Single-residue variants of a minibinder against PqqD

The target is coenzyme PQQ synthesis protein D (PqqD) from Intrasporangiaceae.

Target sequence: MRARYLPAVDRVDRDGEAVLLVDREVVRLSALATTLLDSCPDWTPVSELVDVLLAAYGPTPEGVDPAAATDAALRTLAAQGLVELD

Starting binder sequence: GLSEEQKEQIKKDIEEGKEAFKGYPNIKLRFFYNPPGQPYVLAVARMTLGEFLKLVIKLFEEGPEDEEEVKAFKYLASTALMTAEILRRLQ

Here is the predicted structure of the unmutated complex.
């Protein structure tokens, strides 16, 4: 599976976090969401995004699979219209 | 908690937010966050900008006490500031 960021109309960044203007709505990204979107400006394998998050935030909490957590986060972003998944 | 200097700055930021949001109270805000103790979980909340500003004001008046409350409030406050900047660009 691969992911790609869907560009916003406008964006303001502060301290590794962002606010987007998307389709007349304001969207506040967490640092995790911002990192994911910035790491897939074009079609990017989810396995690569897992490695990006682990490098940025360290190992997942006990009992949490990094690939499953990244997949769930990307599905949340896709449901919100911020990424495409194939 | 918040220091007296932080409280004074937040009061100024709230007044700036009231002005910036004045023409846009019904625009929807979605915000992503990590639930407490769950740094890899991405959750979403929704409200209008008017509802969001009221929430920020209410939480400021209640006064965040512990470290988690202060972090949550700072996240909401920074959201308000960045949103105000994006709205000023529309003018």

Structures and binding changes alike come from a computed prediction of each variant's interface, not from measurement.

Round 1 swaps Glu85 to Asp in the binder's third helix, where the glutamate rests against target Val12. In this variant the predicted interaction with the target is preserved. Asp85 still reaches Val12, which suggests that the extra length of glutamate is unnecessary. Only improvements are carried forward, so the starting design remains the parent sequence, the best so far and the basis for the next swap.

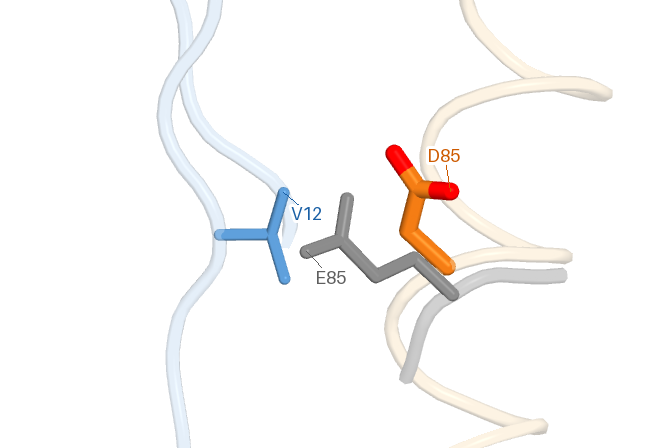
Binder Glu85 to Asp beside target Val12, with the old side chain in gray, the new one in orange and the target in blue. Dashes in these pictures mark polar contacts in a single prediction; a bond that most other predictions lack is treated as absent in the text.

Round 2 changes Ile86 to Lys, one residue along the helix. The isoleucine lies against target Arg11, Val12, Val19, Leu20 and Leu21. The swap is predicted to reduce affinity sharply. Lys86 forms a salt bridge with target Asp10 and a hydrogen bond to the Arg11 backbone, but leaves Val19, Leu20 and Leu21. The new polar contacts probably cannot repay the loss of packing on this hydrophobic patch.

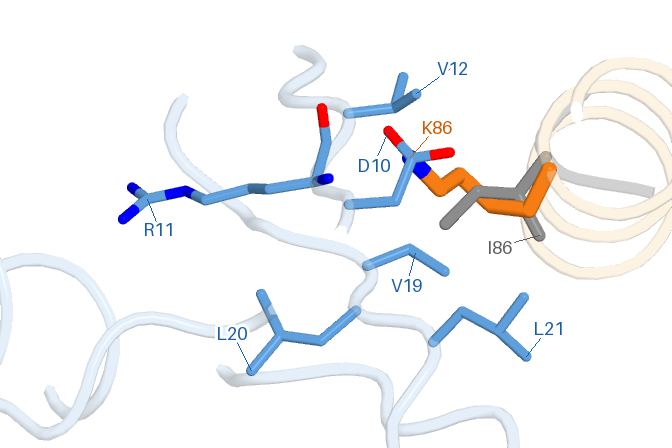
Binder Ile86 to Lys, with target Asp10, Arg11, Val12, Val19, Leu20 and Leu21.

Round 3 returns to the binder's contact with target Val12, changing Glu85 to Leu. As modelled, the Leu85 form grips the target about as tightly as the parent sequence. Leucine also touches Val12, so neither a negative charge nor a more hydrophobic side chain appears to offer an advantage here.

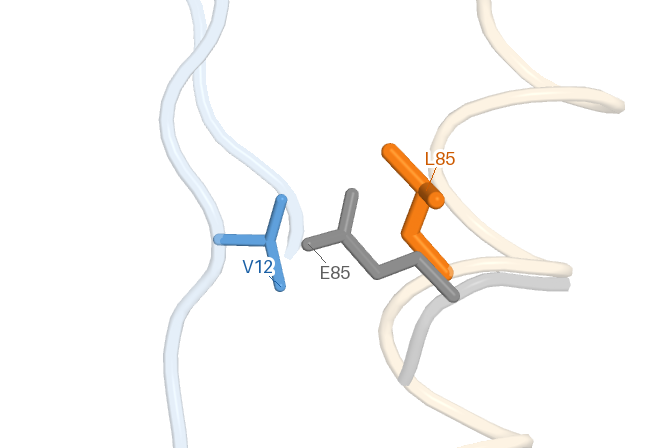
Binder Glu85 to Leu, next to target Val12.

Round 4 swaps Thr83 to Trp, where the third helix meets target Val26. Versus the parent sequence, this variant is predicted to bind far worse. Trp83 keeps the Val26 contact, but binder Met82 loses target Arg28 and binder Ile86 loses target Arg11. The indole ring may be too bulky to let the helix settle against the target's strands.

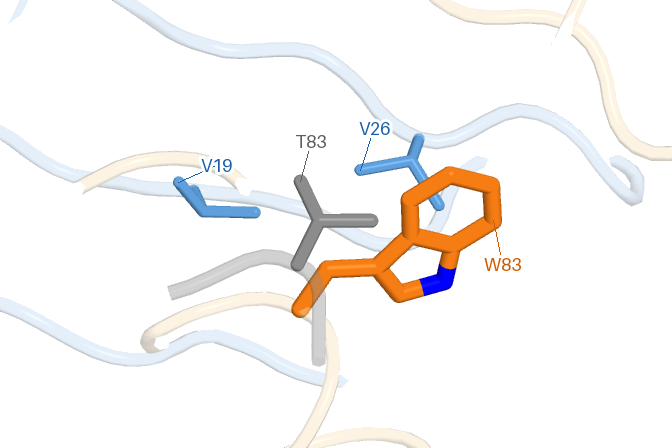
Binder Thr83 to Trp, with target Val19 and Val26.

Round 5 changes Arg46 to Glu on the binder's second strand, where the arginine hydrogen-bonds to target Gln80. The swap seems to do little to predicted binding. Glu46 makes no lasting contact with the target, and tolerance of this charge reversal implies that the original hydrogen bond contributes little.

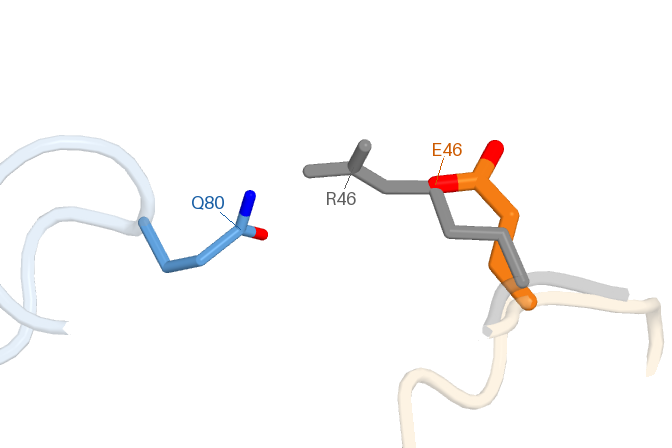
Binder Arg46 to Glu, near target Gln80.

Round 6 swaps Ile27 to Met in the loop before the binder's first strand. The isoleucine only grazes target Arg24, Glu25 and Val26. In this variant the predicted interaction is strengthened, and Met27 enters the parent sequence. The methionine itself just brushes Arg24 and Val26, so its own contacts do not explain the gain. Elsewhere, binder Tyr75 gains a hydrogen bond to target Arg28 and binder Leu90 meets target Leu21, possibly because the flexible methionine lets the third helix sit differently.

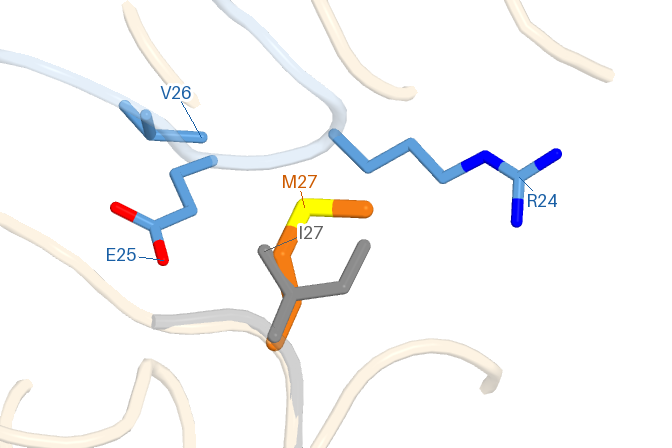
Binder Ile27 to Met, with target Arg24, Glu25 and Val26.

Round 7 changes Tyr75 to Phe in the third helix, where the tyrosine both lies against and hydrogen-bonds to target Arg28. The swap is computed to be affinity-neutral. Phe75 keeps the packing and bonds to Arg28 through its backbone, suggesting that the tyrosine hydroxyl is dispensable.

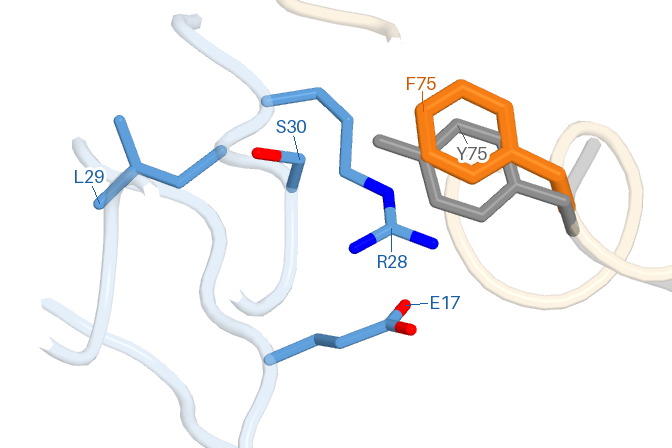
Binder Tyr75 to Phe, with target Glu17, Arg28, Leu29 and Ser30.

Round 8 swaps Thr83 to Met, at the helix position facing target Val26. The Met83 form is predicted to grip the target less tightly. It still touches Val26, but binder Leu49 no longer does, and the bond from binder Tyr75 to target Arg28 disappears. Together with the larger penalty for tryptophan, this points to limited room at position 83, although loss of the threonine hydroxyl could also contribute.

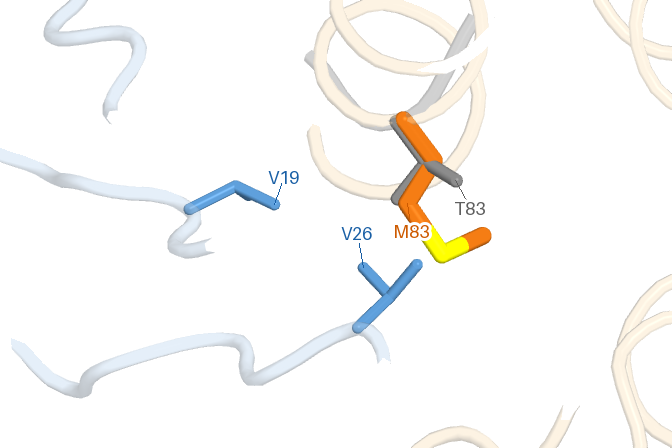
Binder Thr83 to Met, beside target Val19 and Val26.

Round 9 changes Ile86 to Leu, where the isoleucine now covers target Val12, Val19, Leu20 and Leu21. Versus the parent sequence, the variant is expected to bind about equally well. Leucine covers the same residues, in contrast to lysine, so hydrophobic character probably matters more here than where the side chain branches.

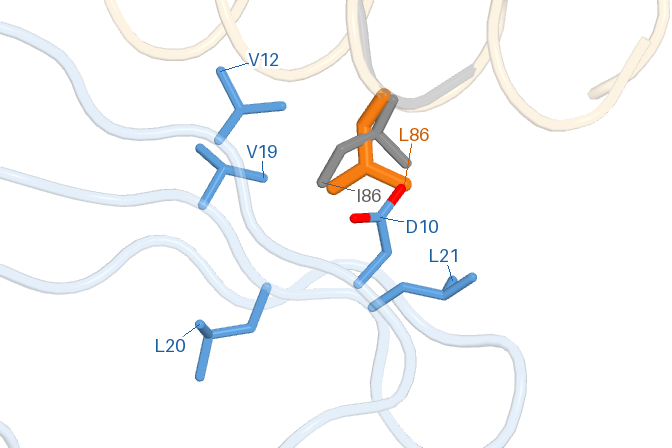
Binder Ile86 to Leu, with target Asp10, Val12, Val19, Leu20 and Leu21.

Round 10 swaps Tyr40 to Phe in a binder loop. The tyrosine sits among target Leu53, Tyr57, Thr60 and Ala69 and hydrogen-bonds to the backbones of Leu53 and Gly58. The change seems to make no real difference to modelled binding. Phe40 gives up those bonds and the Ala69 contact while keeping the other packing, so this hydroxyl also appears to add little.

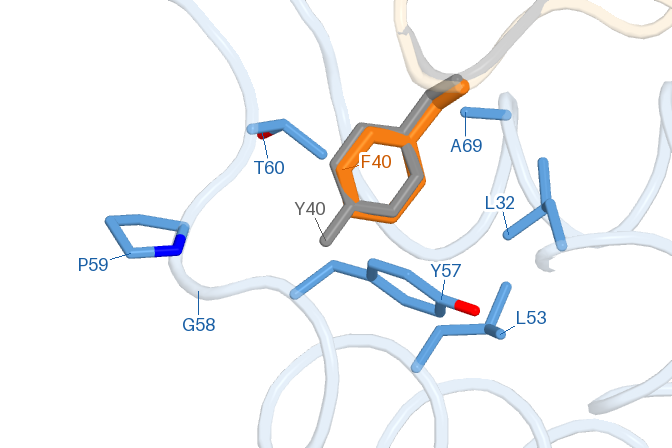
Binder Tyr40 to Phe, among target Leu53, Tyr57, Gly58, Thr60 and Ala69.

Round 11 changes binder Lys28 to Arg on the first strand. The lysine leans on target Glu25, and its backbone hydrogen-bonds to that of target Val26. The computed interaction is preserved in this variant. Arginine reproduces both contacts, as might be expected of another long, positive side chain at a position where strand pairing uses the main chain.

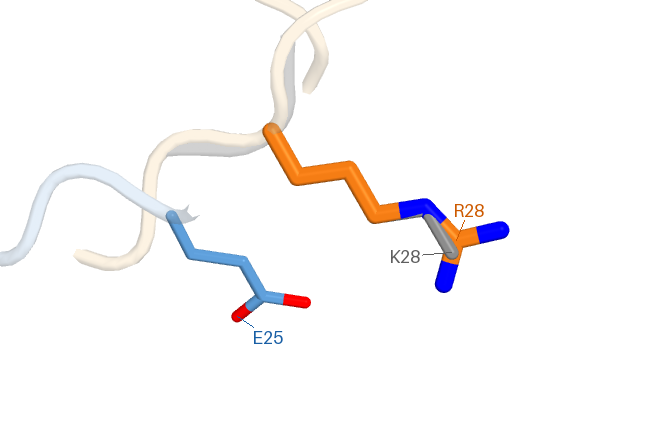
Binder Lys28 to Arg, alongside target Glu25.

Round 12 swaps Arg89 to His near the end of the third helix. The arginine forms a salt bridge with target Asp10 and a hydrogen bond to the backbone of target Arg11. This is predicted to be an affinity-neutral change. His89 touches and hydrogen-bonds to Asp10, while binder Ile86 trades target Val19 and Leu20 for Asp10 and Arg11. A polar contact may be an adequate substitute for the salt bridge.

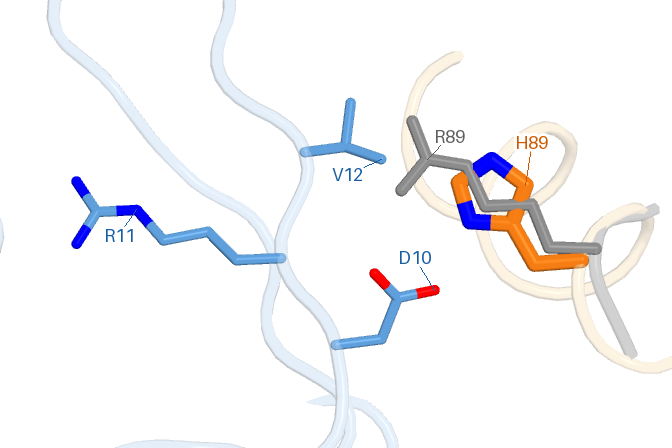
Binder Arg89 to His, with target Asp10, Arg11 and Val12.

Round 13 changes Pro39 to Trp, where the binder loop meets target Pro61. In the prediction, the Trp39 form holds the target about as tightly as the parent sequence. The tryptophan instead contacts target Leu32, Tyr57 and Thr60, while binder Tyr40 loses target Leu53 and Gly58 and picks up Val64. The loop seems to exchange one set of contacts for another of similar worth.

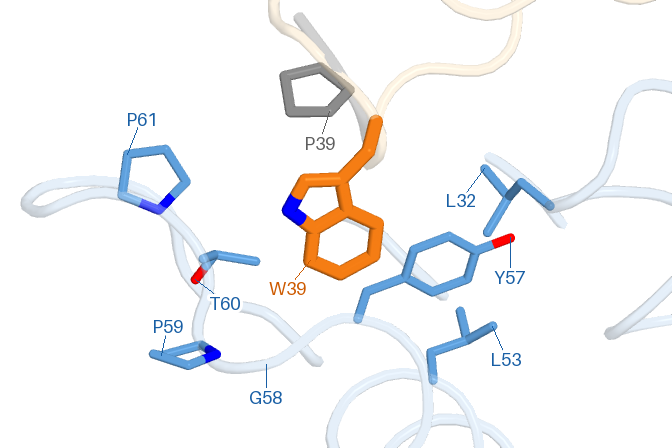
Binder Pro39 to Trp, with target Leu32, Tyr57, Thr60 and Pro61.

Round 14 swaps Tyr40 to Thr, removing the side chain that reaches target Leu53, Tyr57, Gly58, Thr60 and Ala69. Compared with the parent sequence, the variant is predicted to bind about as well. Thr40 retains only Thr60. As with phenylalanine, the lost contacts carry no clear cost, which suggests that this residue matters less than its extensive packing would imply.

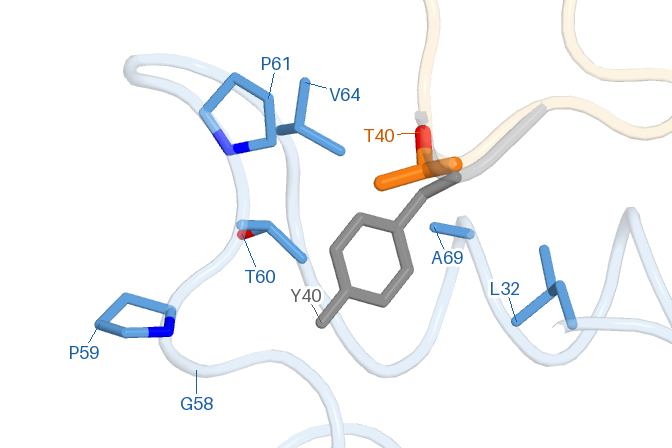
Binder Tyr40 to Thr, near target Gly58, Thr60, Val64 and Ala69.

Round 15 changes binder Leu29 to Ile on the first strand, against target Val26. The swap seems neither to help nor to hurt predicted binding. Ile29 keeps that contact, which may be all the position requires. Hydrogen bonds from binder Tyr75 and Ser78 to target Arg28, and from binder Arg89 to target Arg11, drop away without evident penalty.

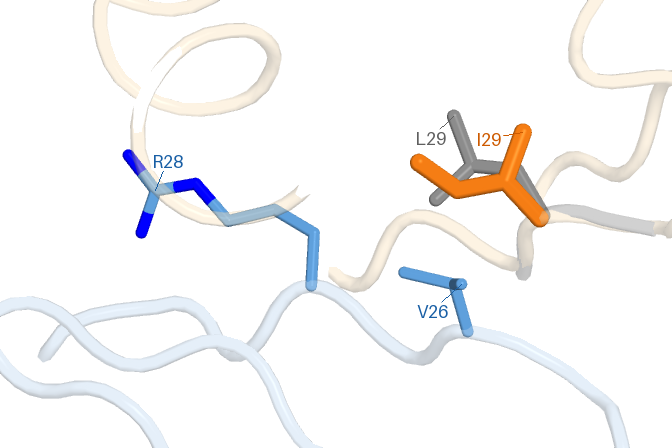
Binder Leu29 to Ile, with target Val26 and Arg28.

Round 16 swaps Phe32 to Ile, further along the first strand. The phenylalanine nestles among target Val27, Leu29, Leu77, Gln80 and Leu82, and its backbone pairs with target Arg28. In this variant the modelled interaction is strengthened, and Ile32 joins Met27 in the parent sequence. Isoleucine keeps all but the Leu82 contact and extends the backbone pairing to target Ser30. Binder Tyr40 and Leu42 gain target Leu32 and Thr76, respectively, and binder Arg46 leaves target Gln80 for a salt bridge with Glu25. A smaller, beta-branched side chain suits a strand and may let the chains fit more closely.

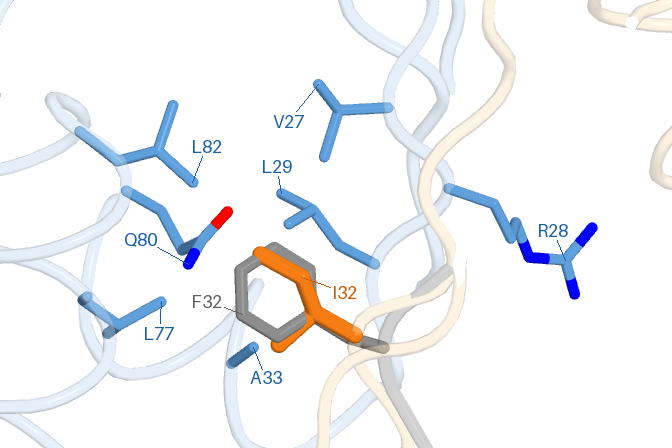
Binder Phe32 to Ile, among target Val27, Arg28, Leu29, Leu77, Gln80 and Leu82.

Round 17 changes the new Ile32 to Tyr, in the pocket lined by target Val27, Leu29, Leu77 and Gln80. The swap is computed to be strongly affinity-reducing. Tyr32 keeps the backbone pairing and adds target Thr76 and Leu82, but binder Leu42 loses Thr76 and binder Val44 loses Gln80. The ring probably crowds its neighbours and, unlike phenylalanine, brings a hydroxyl into a largely nonpolar site. The bond to target Ser30 persists, so it cannot alone secure a favorable prediction.

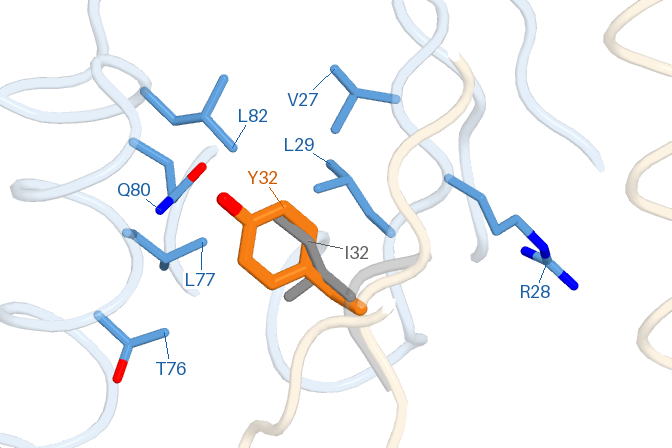
Binder Ile32 to Tyr, among target Val27, Leu29, Thr76, Leu77, Gln80 and Leu82.

Round 18 repeats Tyr75 to Phe, now on the parent sequence carrying Ile32, in which the tyrosine rests on target Arg28 without a hydrogen bond. The Phe75 form is expected to grip the target about as tightly. It again lies against Arg28 and bonds to it through the backbone, supporting the view that the hydroxyl is unnecessary.

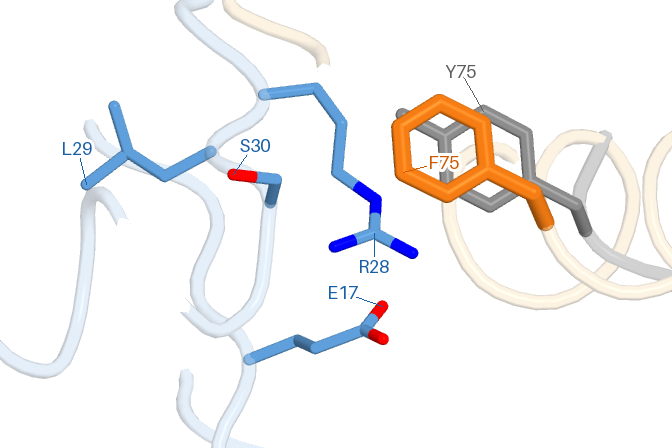
Binder Tyr75 to Phe, beside target Glu17, Arg28, Leu29 and Ser30.

Round 19 swaps Glu85 to Ala, shortening the side chain that touches target Val12. Versus the parent sequence, the variant is predicted to bind about equally well. Ala85 hardly reaches Val12. Taken with the aspartate and leucine variants, this suggests that the position adds little to the interface.

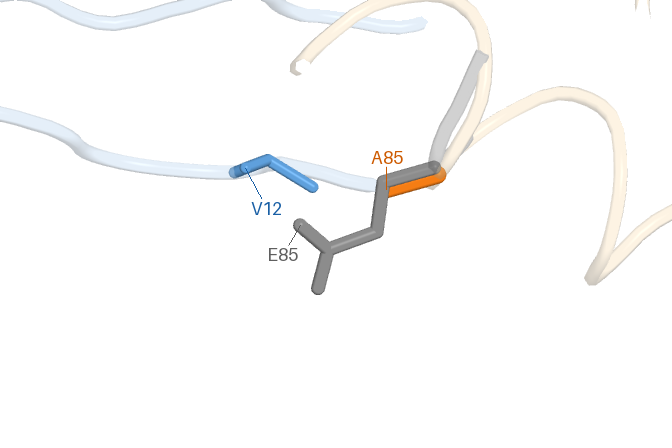
Binder Glu85 to Ala, next to target Val12.

The best design of the series is that of round 16, which carries Ile27 to Met and Phe32 to Ile. It ranks above the starting design, and its interface is predicted with confidence.

Final binder sequence: GLSEEQKEQIKKDIEEGKEAFKGYPNMKLRFIYNPPGQPYVLAVARMTLGEFLKLVIKLFEEGPEDEEEVKAFKYLASTALMTAEILRRLQ

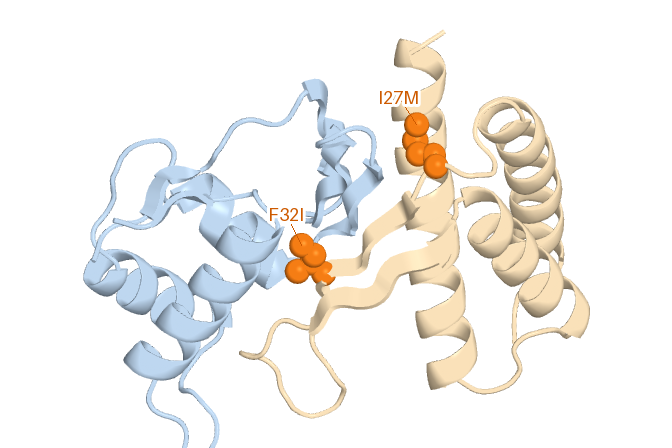
The whole final complex, with the target in pale blue, the binder in pale orange and the changed side chains, Met27 and Ile32, as orange spheres.

The predictions favor a binder that pairs its first strand with the backbone of target Val26 to Ser30 and lays a helix across the neighbouring target strands. At binder position 32 they favor a compact hydrophobic side chain for the pocket around target Val27, Leu29 and Leu77, with isoleucine ahead of phenylalanine. Binder position 86 calls for an aliphatic residue, isoleucine or leucine, over target Val12 and Val19 to Leu21, and position 83 does best with the small threonine against target Val26. Methionine is preferred to isoleucine at binder position 27, probably for an indirect reason. Binder Arg30, Phe31, Leu42, Thr79 and Met82 also line the interface, but they are never varied and their importance is untested.

The swaps to avoid, by these predictions, are tyrosine at binder position 32, bulky residues at 83 and a charged lysine at 86. Binder positions 28, 29, 39, 40, 46, 75, 85 and 89 accept the swaps tried without clear gain or loss. Overall, the predictions favor side chains of suitable size on the target's hydrophobic surfaces over extra bulk or any single side-chain hydrogen bond.